# Substitutions in a nanobody against an Smr domain-containing protein

Target, an Smr domain-containing protein: MSSHILDLHGYRHHEVDLAVENFIYLNQEEMPLTIICGNSEKMLSLVRIVLDRSNAEYYDGEGYEYGQIKVHRLI

Starting nanobody (the binder), numbered sequentially along its chain: EVKLVESGGGLVQPGGSLRLSCAASGSSSRLLIMGWYRQTPGKQRDLVADITLLGSTYYGDSVKGRFTISRDNTKNTVYLQMNSLKPEDTAVYYCYGRLSVGAEYWGQGTQVTVSS

Modelled complex:
């Protein structure tokens, strides 16, 4: 498993919650992590809900990194 | 590359049980999600169950309470315990796996037939 990137392109809707939660807990010693959501506001919103629920500190990517979320730590 | 090999399919009477296994080999990368889909002729593949590396599960509505998915990460193997089988569970069952970087892999499928 790549320890730095979760790429959600091609993931089914029901997979997203499972994937994000497992990815951040499995790789919390290798933060910051990148979650690639694409240009979908729906996908970004789903990921933020999971990260908020997990008490994660994260920031949206800017510029050419739009559609990515950077996870810096678990609180 | 990842290769998925299913086993355990067969013919069983209604009310019976079967246990499917699917072993992943090849790349040293671990599959973030492993699971099972099933397909009957003329229909799309339907989700049966998924399980993650940390053991989180998701079940299709028609199998909740009857099927249990589990995973042995040391063997890169996923299992599906199917109890209280019904004729409508008859299908080809496909193992699948998904990497964190989007790639997915499918097994060749195993036939499960529930018939008296």

All structures and binding effects described here are computed predictions, not measurements.

## 1. Serine in place of Leu53, asparagine in place of Val101

Binder Leu53, in CDR2, lies against target Met1 and Leu26, while Val101, in CDR3, only grazes target Ser2, Ile5 and Asp7. The pair is predicted to be severely damaging, and the starting design remains the parent sequence. No reliable complex emerges. Losing the hydrophobic contact at 53 is a plausible cause, but the two effects cannot be separated.

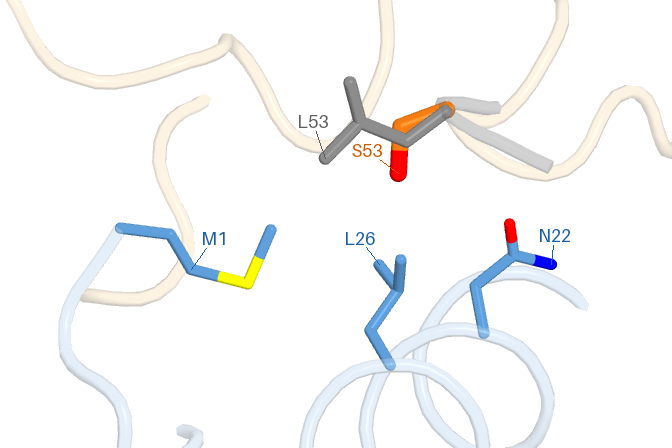
Serine in place of binder Leu53, overlaid on the earlier pose near target Met1, Asn22 and Leu26, with the old side chain gray, the new one orange and target residues blue. Dashes in these pictures mark polar contacts in a single prediction; the discussion ignores those that don't recur across predictions.

## 2. Leucine in place of Thr52

Thr52, in CDR2, touches the target helix at Leu18 and Asn22 and hydrogen-bonds to the latter. Predicted binding is improved, and this variant becomes the parent sequence.

Leu52 keeps both contacts without the hydrogen bond. Elsewhere, binder Ile33 reaches target Tyr11, Ser56 reaches Leu18, and Ser100 bonds to the Ile5 backbone, while Arg98 stops packing against Glu15. Better nonpolar coverage of the helix probably outweighs the lost bond.

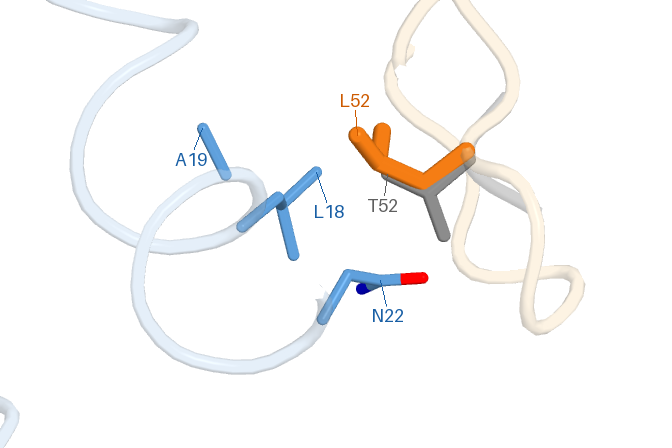
Leucine in place of binder Thr52, beside target Leu18, Ala19 and Asn22.

## 3. Glutamate in place of Asp50, phenylalanine in place of Leu54

In CDR2, Asp50 hydrogen-bonds to target His14 and sits near the like-charged Glu15. Leu54 contacts target Asn22 and Leu26, with a backbone hydrogen bond to Asn22. The variant is far inferior by the score and is discarded. Its placement is uncertain: a longer acid might increase repulsion from Glu15, or the ring might crowd the helix.

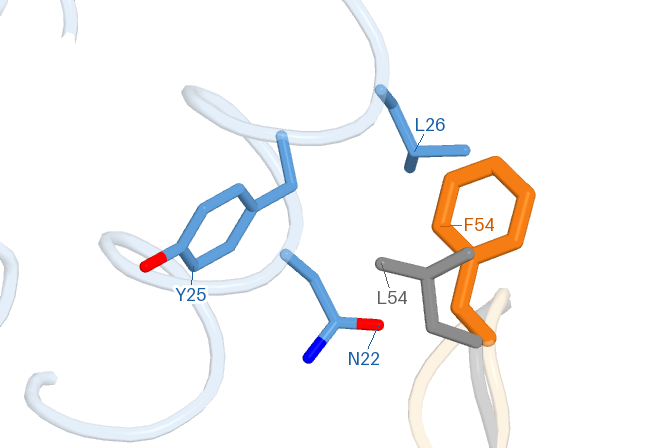
Phenylalanine in place of binder Leu54, overlaid on the earlier pose near target Asn22, Tyr25 and Leu26.

## 4. Phenylalanine in place of Tyr58

Tyr58, in CDR2, rests against target His14. The substitution is predicted to be tolerated, with no clear gain, so the parent keeps tyrosine. Phe58 preserves the contact, although binder Val101 loses touch with target Ser2. The hydroxyl appears to contribute little.

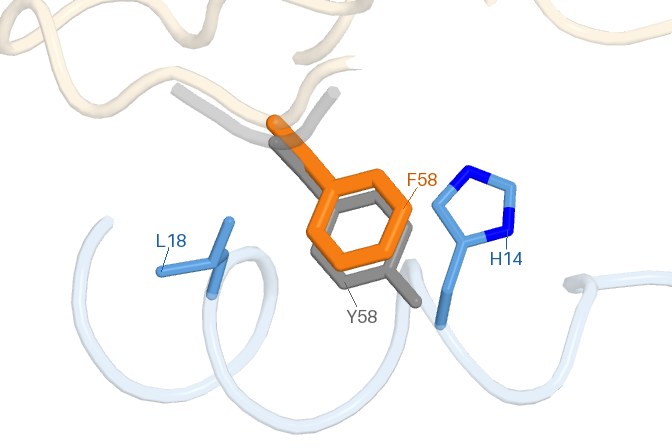
Phenylalanine in place of binder Tyr58, beside target His14 and Leu18.

## 5. Leucine in place of Ser56

Ser56, in CDR2, touches target Leu18 and hydrogen-bonds to Asn22. Predicted binding is sharply reduced, and serine stays. The variant cannot be placed with confidence. Leucine has no hydroxyl to offer Asn22 and may be too large for the site.

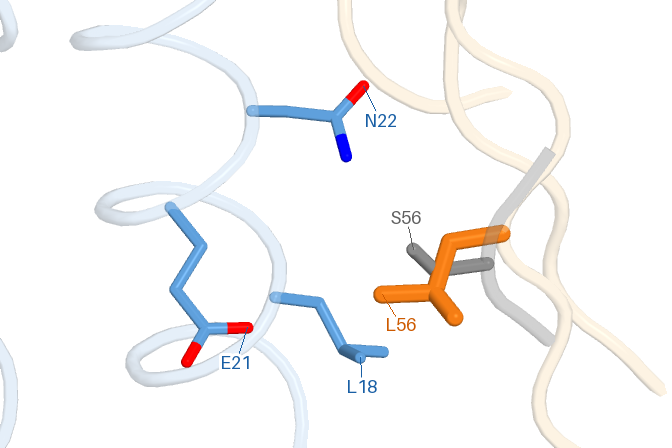
Leucine in place of binder Ser56, near target Leu18, Glu21 and Asn22.

## 6. Glycine in place of Ile33

Ile33, in CDR1, lies against target Tyr11 and Glu15. This substitution is predicted to be highly damaging and is dropped. No dependable binding mode is found, perhaps because removing the side chain leaves a cavity and loosens the binder's backbone.

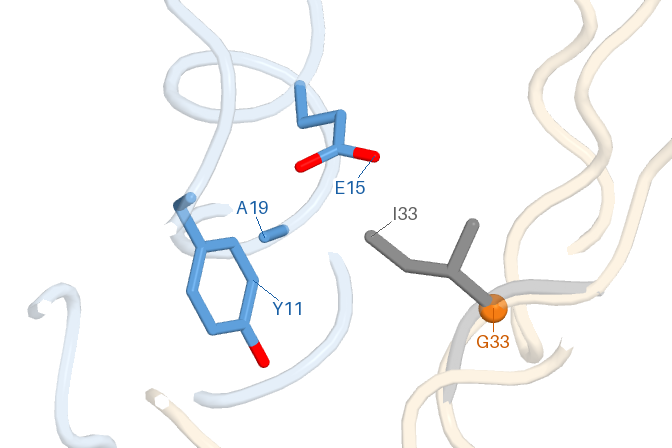
Glycine in place of binder Ile33, overlaid on the earlier pose near target Tyr11, Glu15 and Ala19.

## 7. Phenylalanine in place of Ser100

Ser100, in CDR3, hydrogen-bonds to the backbone of target Ser2 and Ile5, touches Leu6 and Phe23, and pairs backbone to backbone with Asp7. The variant is superior by the score and becomes the parent sequence.

Phe100 gives up the Ser2 and Ile5 bonds but keeps the other interactions. Binder Leu32 gains target Tyr11 and Leu52 gains Ala19, while Val101 loses Ser2. An aromatic ring probably covers the hydrophobic patch between the target's strand and helix better than serine can.

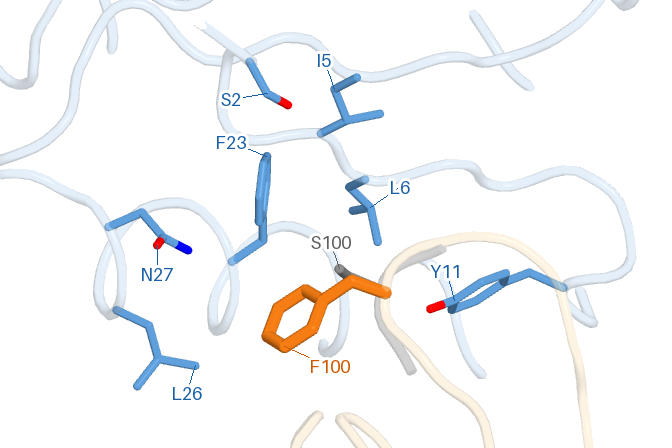
Phenylalanine in place of binder Ser100, with target Ser2, Ile5, Leu6, Tyr11, Phe23, Leu26 and Asn27.

## 8. Tyrosine in place of Leu32, serine in place of Val101

Leu32, in CDR1, contacts target Tyr11 and Ala19, and Val101 contacts the target strand at Ile5 and Asp7. Together the substitutions greatly reduce predicted binding, and neither is kept. The complex is poorly defined; crowding at 32 and lost packing at 101 are both possible causes.

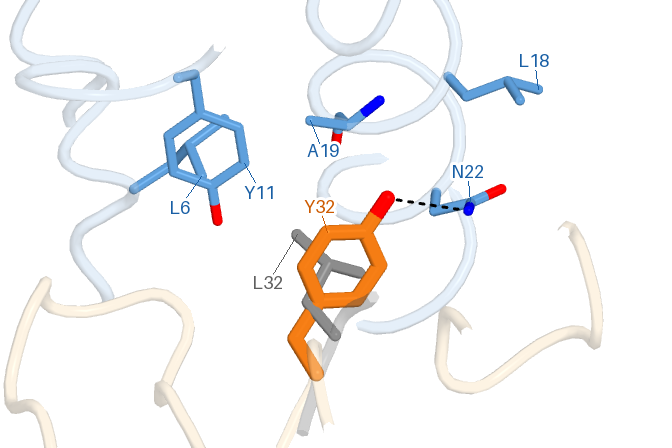
Tyrosine in place of binder Leu32, near target Leu6, Tyr11, Leu18, Ala19 and Asn22.

## 9. Isoleucine in place of Leu53

Leu53 now touches only target Leu26. Predicted binding is essentially unchanged, and the parent retains leucine. Ile53 makes the same contact, while binder Leu54 gains target Tyr25 and Leu52 loses Ala19. Either aliphatic shape seems adequate here.

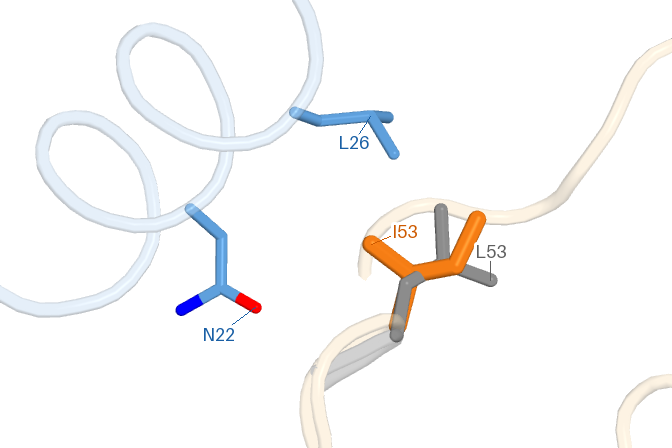
Isoleucine in place of binder Leu53, beside target Asn22 and Leu26.

## 10. Threonine in place of Ser56, alanine in place of Leu99

Ser56 touches target Leu18 and bonds to Asn22, whereas Leu99, in CDR3, engages target Tyr11 only through a backbone hydrogen bond. The pair is predicted to be advantageous, and both substitutions enter the parent sequence.

Both hydrogen bonds persist. Position 56 no longer touches Leu18, binder Tyr58 now does, and Phe100 loses target Leu6. Threonine retains the hydroxyl that leucine lacked, and a backbone bond needs no large side chain at 99. This may explain why both fit, but the gain cannot be assigned to either.

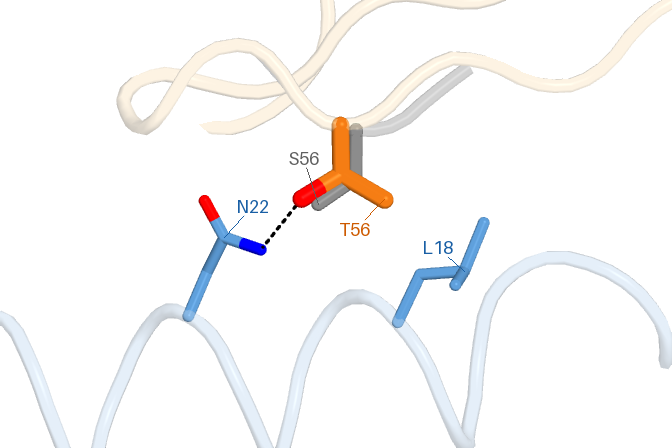
Threonine in place of binder Ser56, beside target Leu18 and Asn22.

## 11. Isoleucine in place of Leu54

Leu54 packs against target Asn22 and Leu26 and bonds to Asn22 through its backbone. The variant is inferior by the score, so leucine stays. Ile54 keeps these interactions and adds target Tyr25, leaving the decline unexplained by contacts. Branching closer to the backbone may suit the loop less well.

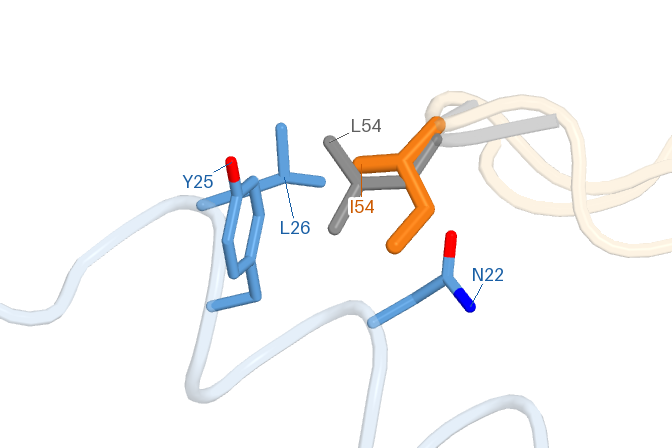
Isoleucine in place of binder Leu54, beside target Asn22, Tyr25 and Leu26.

## 12. Tyrosine in place of Leu54

The same leucine, against target Asn22 and Leu26, is exchanged for an aromatic residue. Predicted binding is greatly reduced, and the parent stands. No convincing complex results. Together with the isoleucine and phenylalanine variants, this suggests a site sensitive to shape, although phenylalanine was never tested alone.

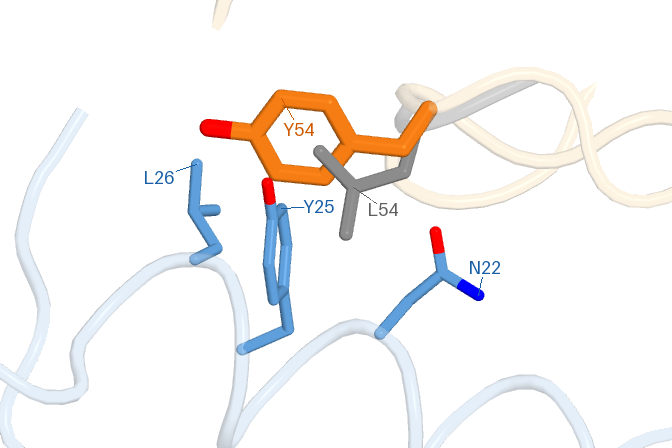
Tyrosine in place of binder Leu54, near target Asn22, Tyr25 and Leu26.

## 13. Phenylalanine in place of Glu104

Glu104, in CDR3, forms a salt bridge with Arg12 in a target loop. The substitution is predicted to be severely damaging and is rejected. The binder's position becomes uncertain. Phenylalanine cannot balance the charge of Arg12, which also lies near the binder's positive Arg98.

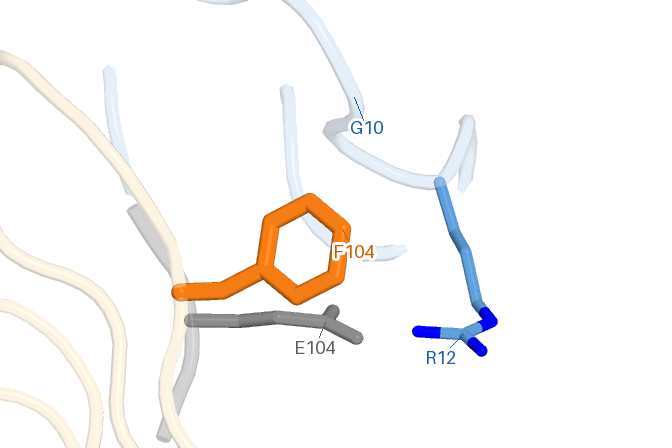
Phenylalanine in place of binder Glu104, near target Gly10 and Arg12.

## 14. Isoleucine in place of Phe100

In the current parent, Phe100 contacts target Phe23 and Leu26 and pairs with the Asp7 backbone. By the score, the variant is far inferior, and phenylalanine is retained.

Ile100 keeps the backbone bond and Phe23 but touches Leu6 instead of Leu26, and binder Val101 loses Asp7. Hydrophobicity alone seems insufficient; the ring's reach and flat shape may matter.

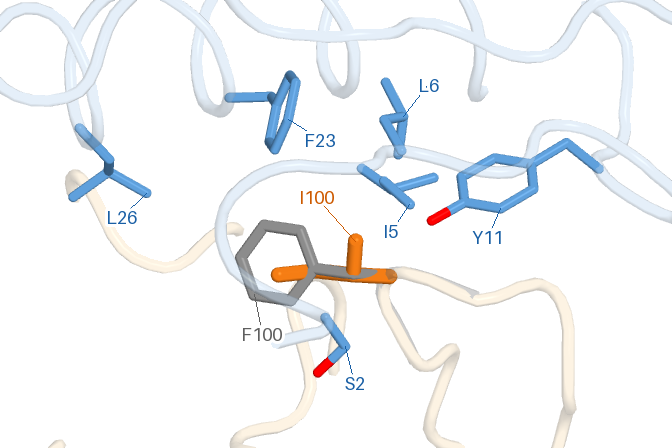
Isoleucine in place of binder Phe100, with target Ser2, Ile5, Leu6, Tyr11, Phe23 and Leu26.

## 15. Histidine in place of Glu104

The glutamate paired with target Arg12 is here exchanged for a polar ring. Predicted binding is sharply reduced, so Glu104 stays. No trustworthy pose is obtained. Histidine can hydrogen-bond but, like phenylalanine, lacks the negative charge that this position appears to need.

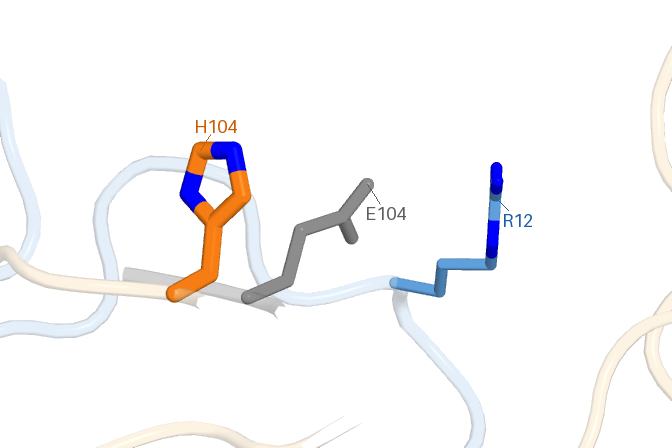
Histidine in place of binder Glu104, near target Arg12.

## 16. Valine in place of Ile33

Ile33 contacts target Tyr11 and Glu15, and valine is one carbon smaller. The change is predicted to be damaging and is not adopted. Val33 misses Tyr11 and only brushes Glu15, and binder Tyr58 loses target Leu18. The milder penalty than with glycine suggests that isoleucine's full length helps fill this space.

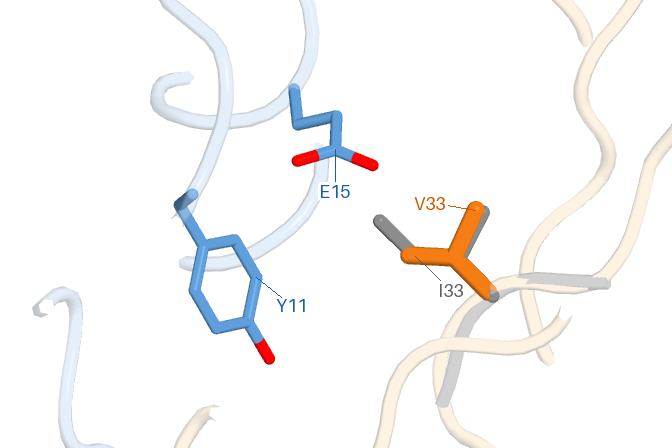
Valine in place of binder Ile33, beside target Tyr11 and Glu15.

## 17. Phenylalanine in place of Tyr58, proline in place of Phe100

Tyr58 lies against target His14 and Leu18, while Phe100 covers Phe23 and Leu26 and bonds to the Asp7 backbone. The variant is far inferior by the score and is set aside.

Phe58 keeps both contacts, but Pro100 retains only the backbone bond. Binder Leu32 also loses target Tyr11, and Val101 loses Asp7. Since Phe58 alone was tolerated in an earlier parent, proline is the likelier cause.

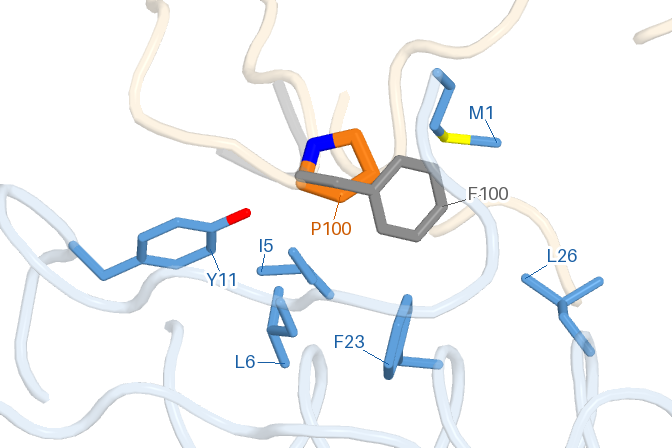
Proline in place of binder Phe100, with target Met1, Ile5, Leu6, Tyr11, Phe23 and Leu26.

## 18. Phenylalanine in place of Leu32, tryptophan in place of Gly102

Leu32 touches target Tyr11 and Ala19, and Gly102, in CDR3, forms a backbone-to-backbone hydrogen bond with target Asp7. The pair is predicted to be highly damaging, leaving the parent unchanged. The complex cannot be modelled reliably. Either ring could crowd the interface, and replacing glycine may also restrict the loop.

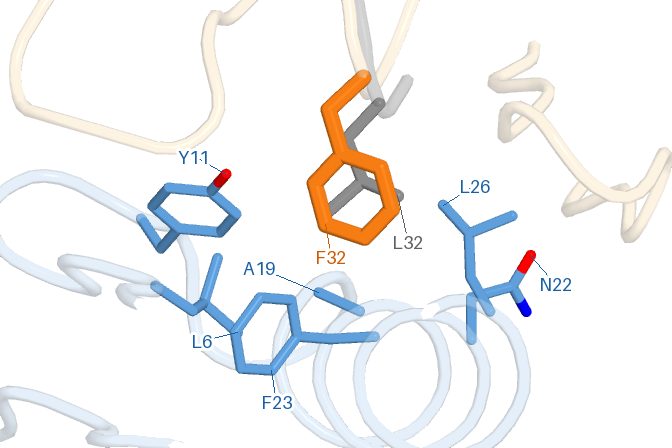
Phenylalanine in place of binder Leu32, near target Leu6, Tyr11, Ala19, Asn22, Phe23 and Leu26.

## 19. Histidine in place of Leu52, lysine in place of Tyr58

Both binder residues face the target helix, Leu52 at Leu18 and Asn22, and Tyr58 at His14 and Leu18. Predicted binding is greatly reduced, and neither substitution is kept. No clear binding mode remains. More polar side chains probably cover Leu18 poorly, though their separate effects are unknown.

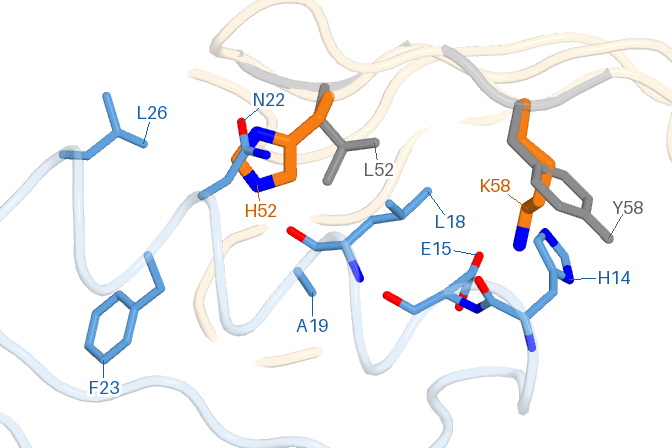
Histidine and lysine in place of binder Leu52 and Tyr58, overlaid on the earlier pose near target His14, Glu15, Leu18, Ala19, Asn22, Phe23 and Leu26.

## The resulting design

The best design is variant 10, which differs from the start at Leu52, Thr56, Ala99 and Phe100. Its predicted binding is greatly improved, and its interface is modelled with confidence.

Final sequence: EVKLVESGGGLVQPGGSLRLSCAASGSSSRLLIMGWYRQTPGKQRDLVADILLLGTTYYGDSVKGRFTISRDNTKNTVYLQMNSLKPEDTAVYYCYGRAFVGAEYWGQGTQVTVSS

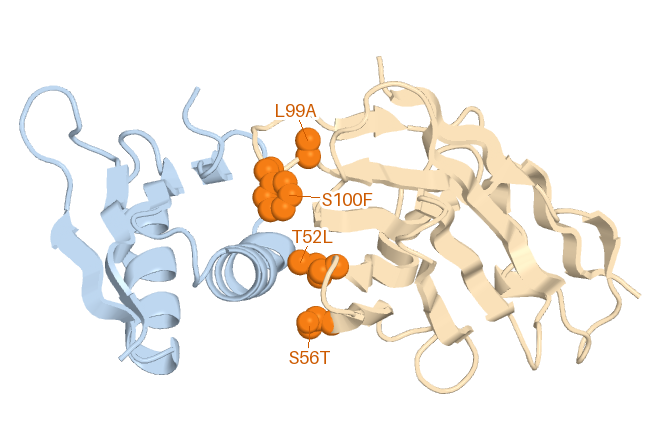
The whole final complex, with the target pale blue, the binder pale orange and side chains that differ from the start as orange spheres.

## What the predictions favor against this target

Along the target helix, the predictions favor closely fitted hydrophobic side chains: binder Leu52 against Leu18 and Asn22, leucine or isoleucine at 53 against Leu26, and leucine at 54. Position 56 suits a small hydroxyl-bearing residue that bonds to target Asn22, and 58 accepts tyrosine or phenylalanine against His14. Binder Ile33 and Leu32 cover target Tyr11, while Phe100 covers Phe23 and Leu26.

At the target's loop and strand, polar interactions dominate. Binder Glu104 appears to need its negative charge opposite Arg12, and positions 99, 100 and 102 make backbone bonds to Tyr11 and Asp7, with alanine sufficient at 99. Binder Tyr37 and Tyr96 also bond to Arg12, Arg98 pairs with Glu15, and Asp50 bonds to His14, although none of these four was varied alone.

The predictions argue against shortening binder Ile33, removing the charge at 104, replacing the ring at 100 with isoleucine or proline, placing leucine at 56, or using isoleucine or tyrosine at 54. Aromatic residues at 32 are suspect too, though they were tested only alongside other substitutions.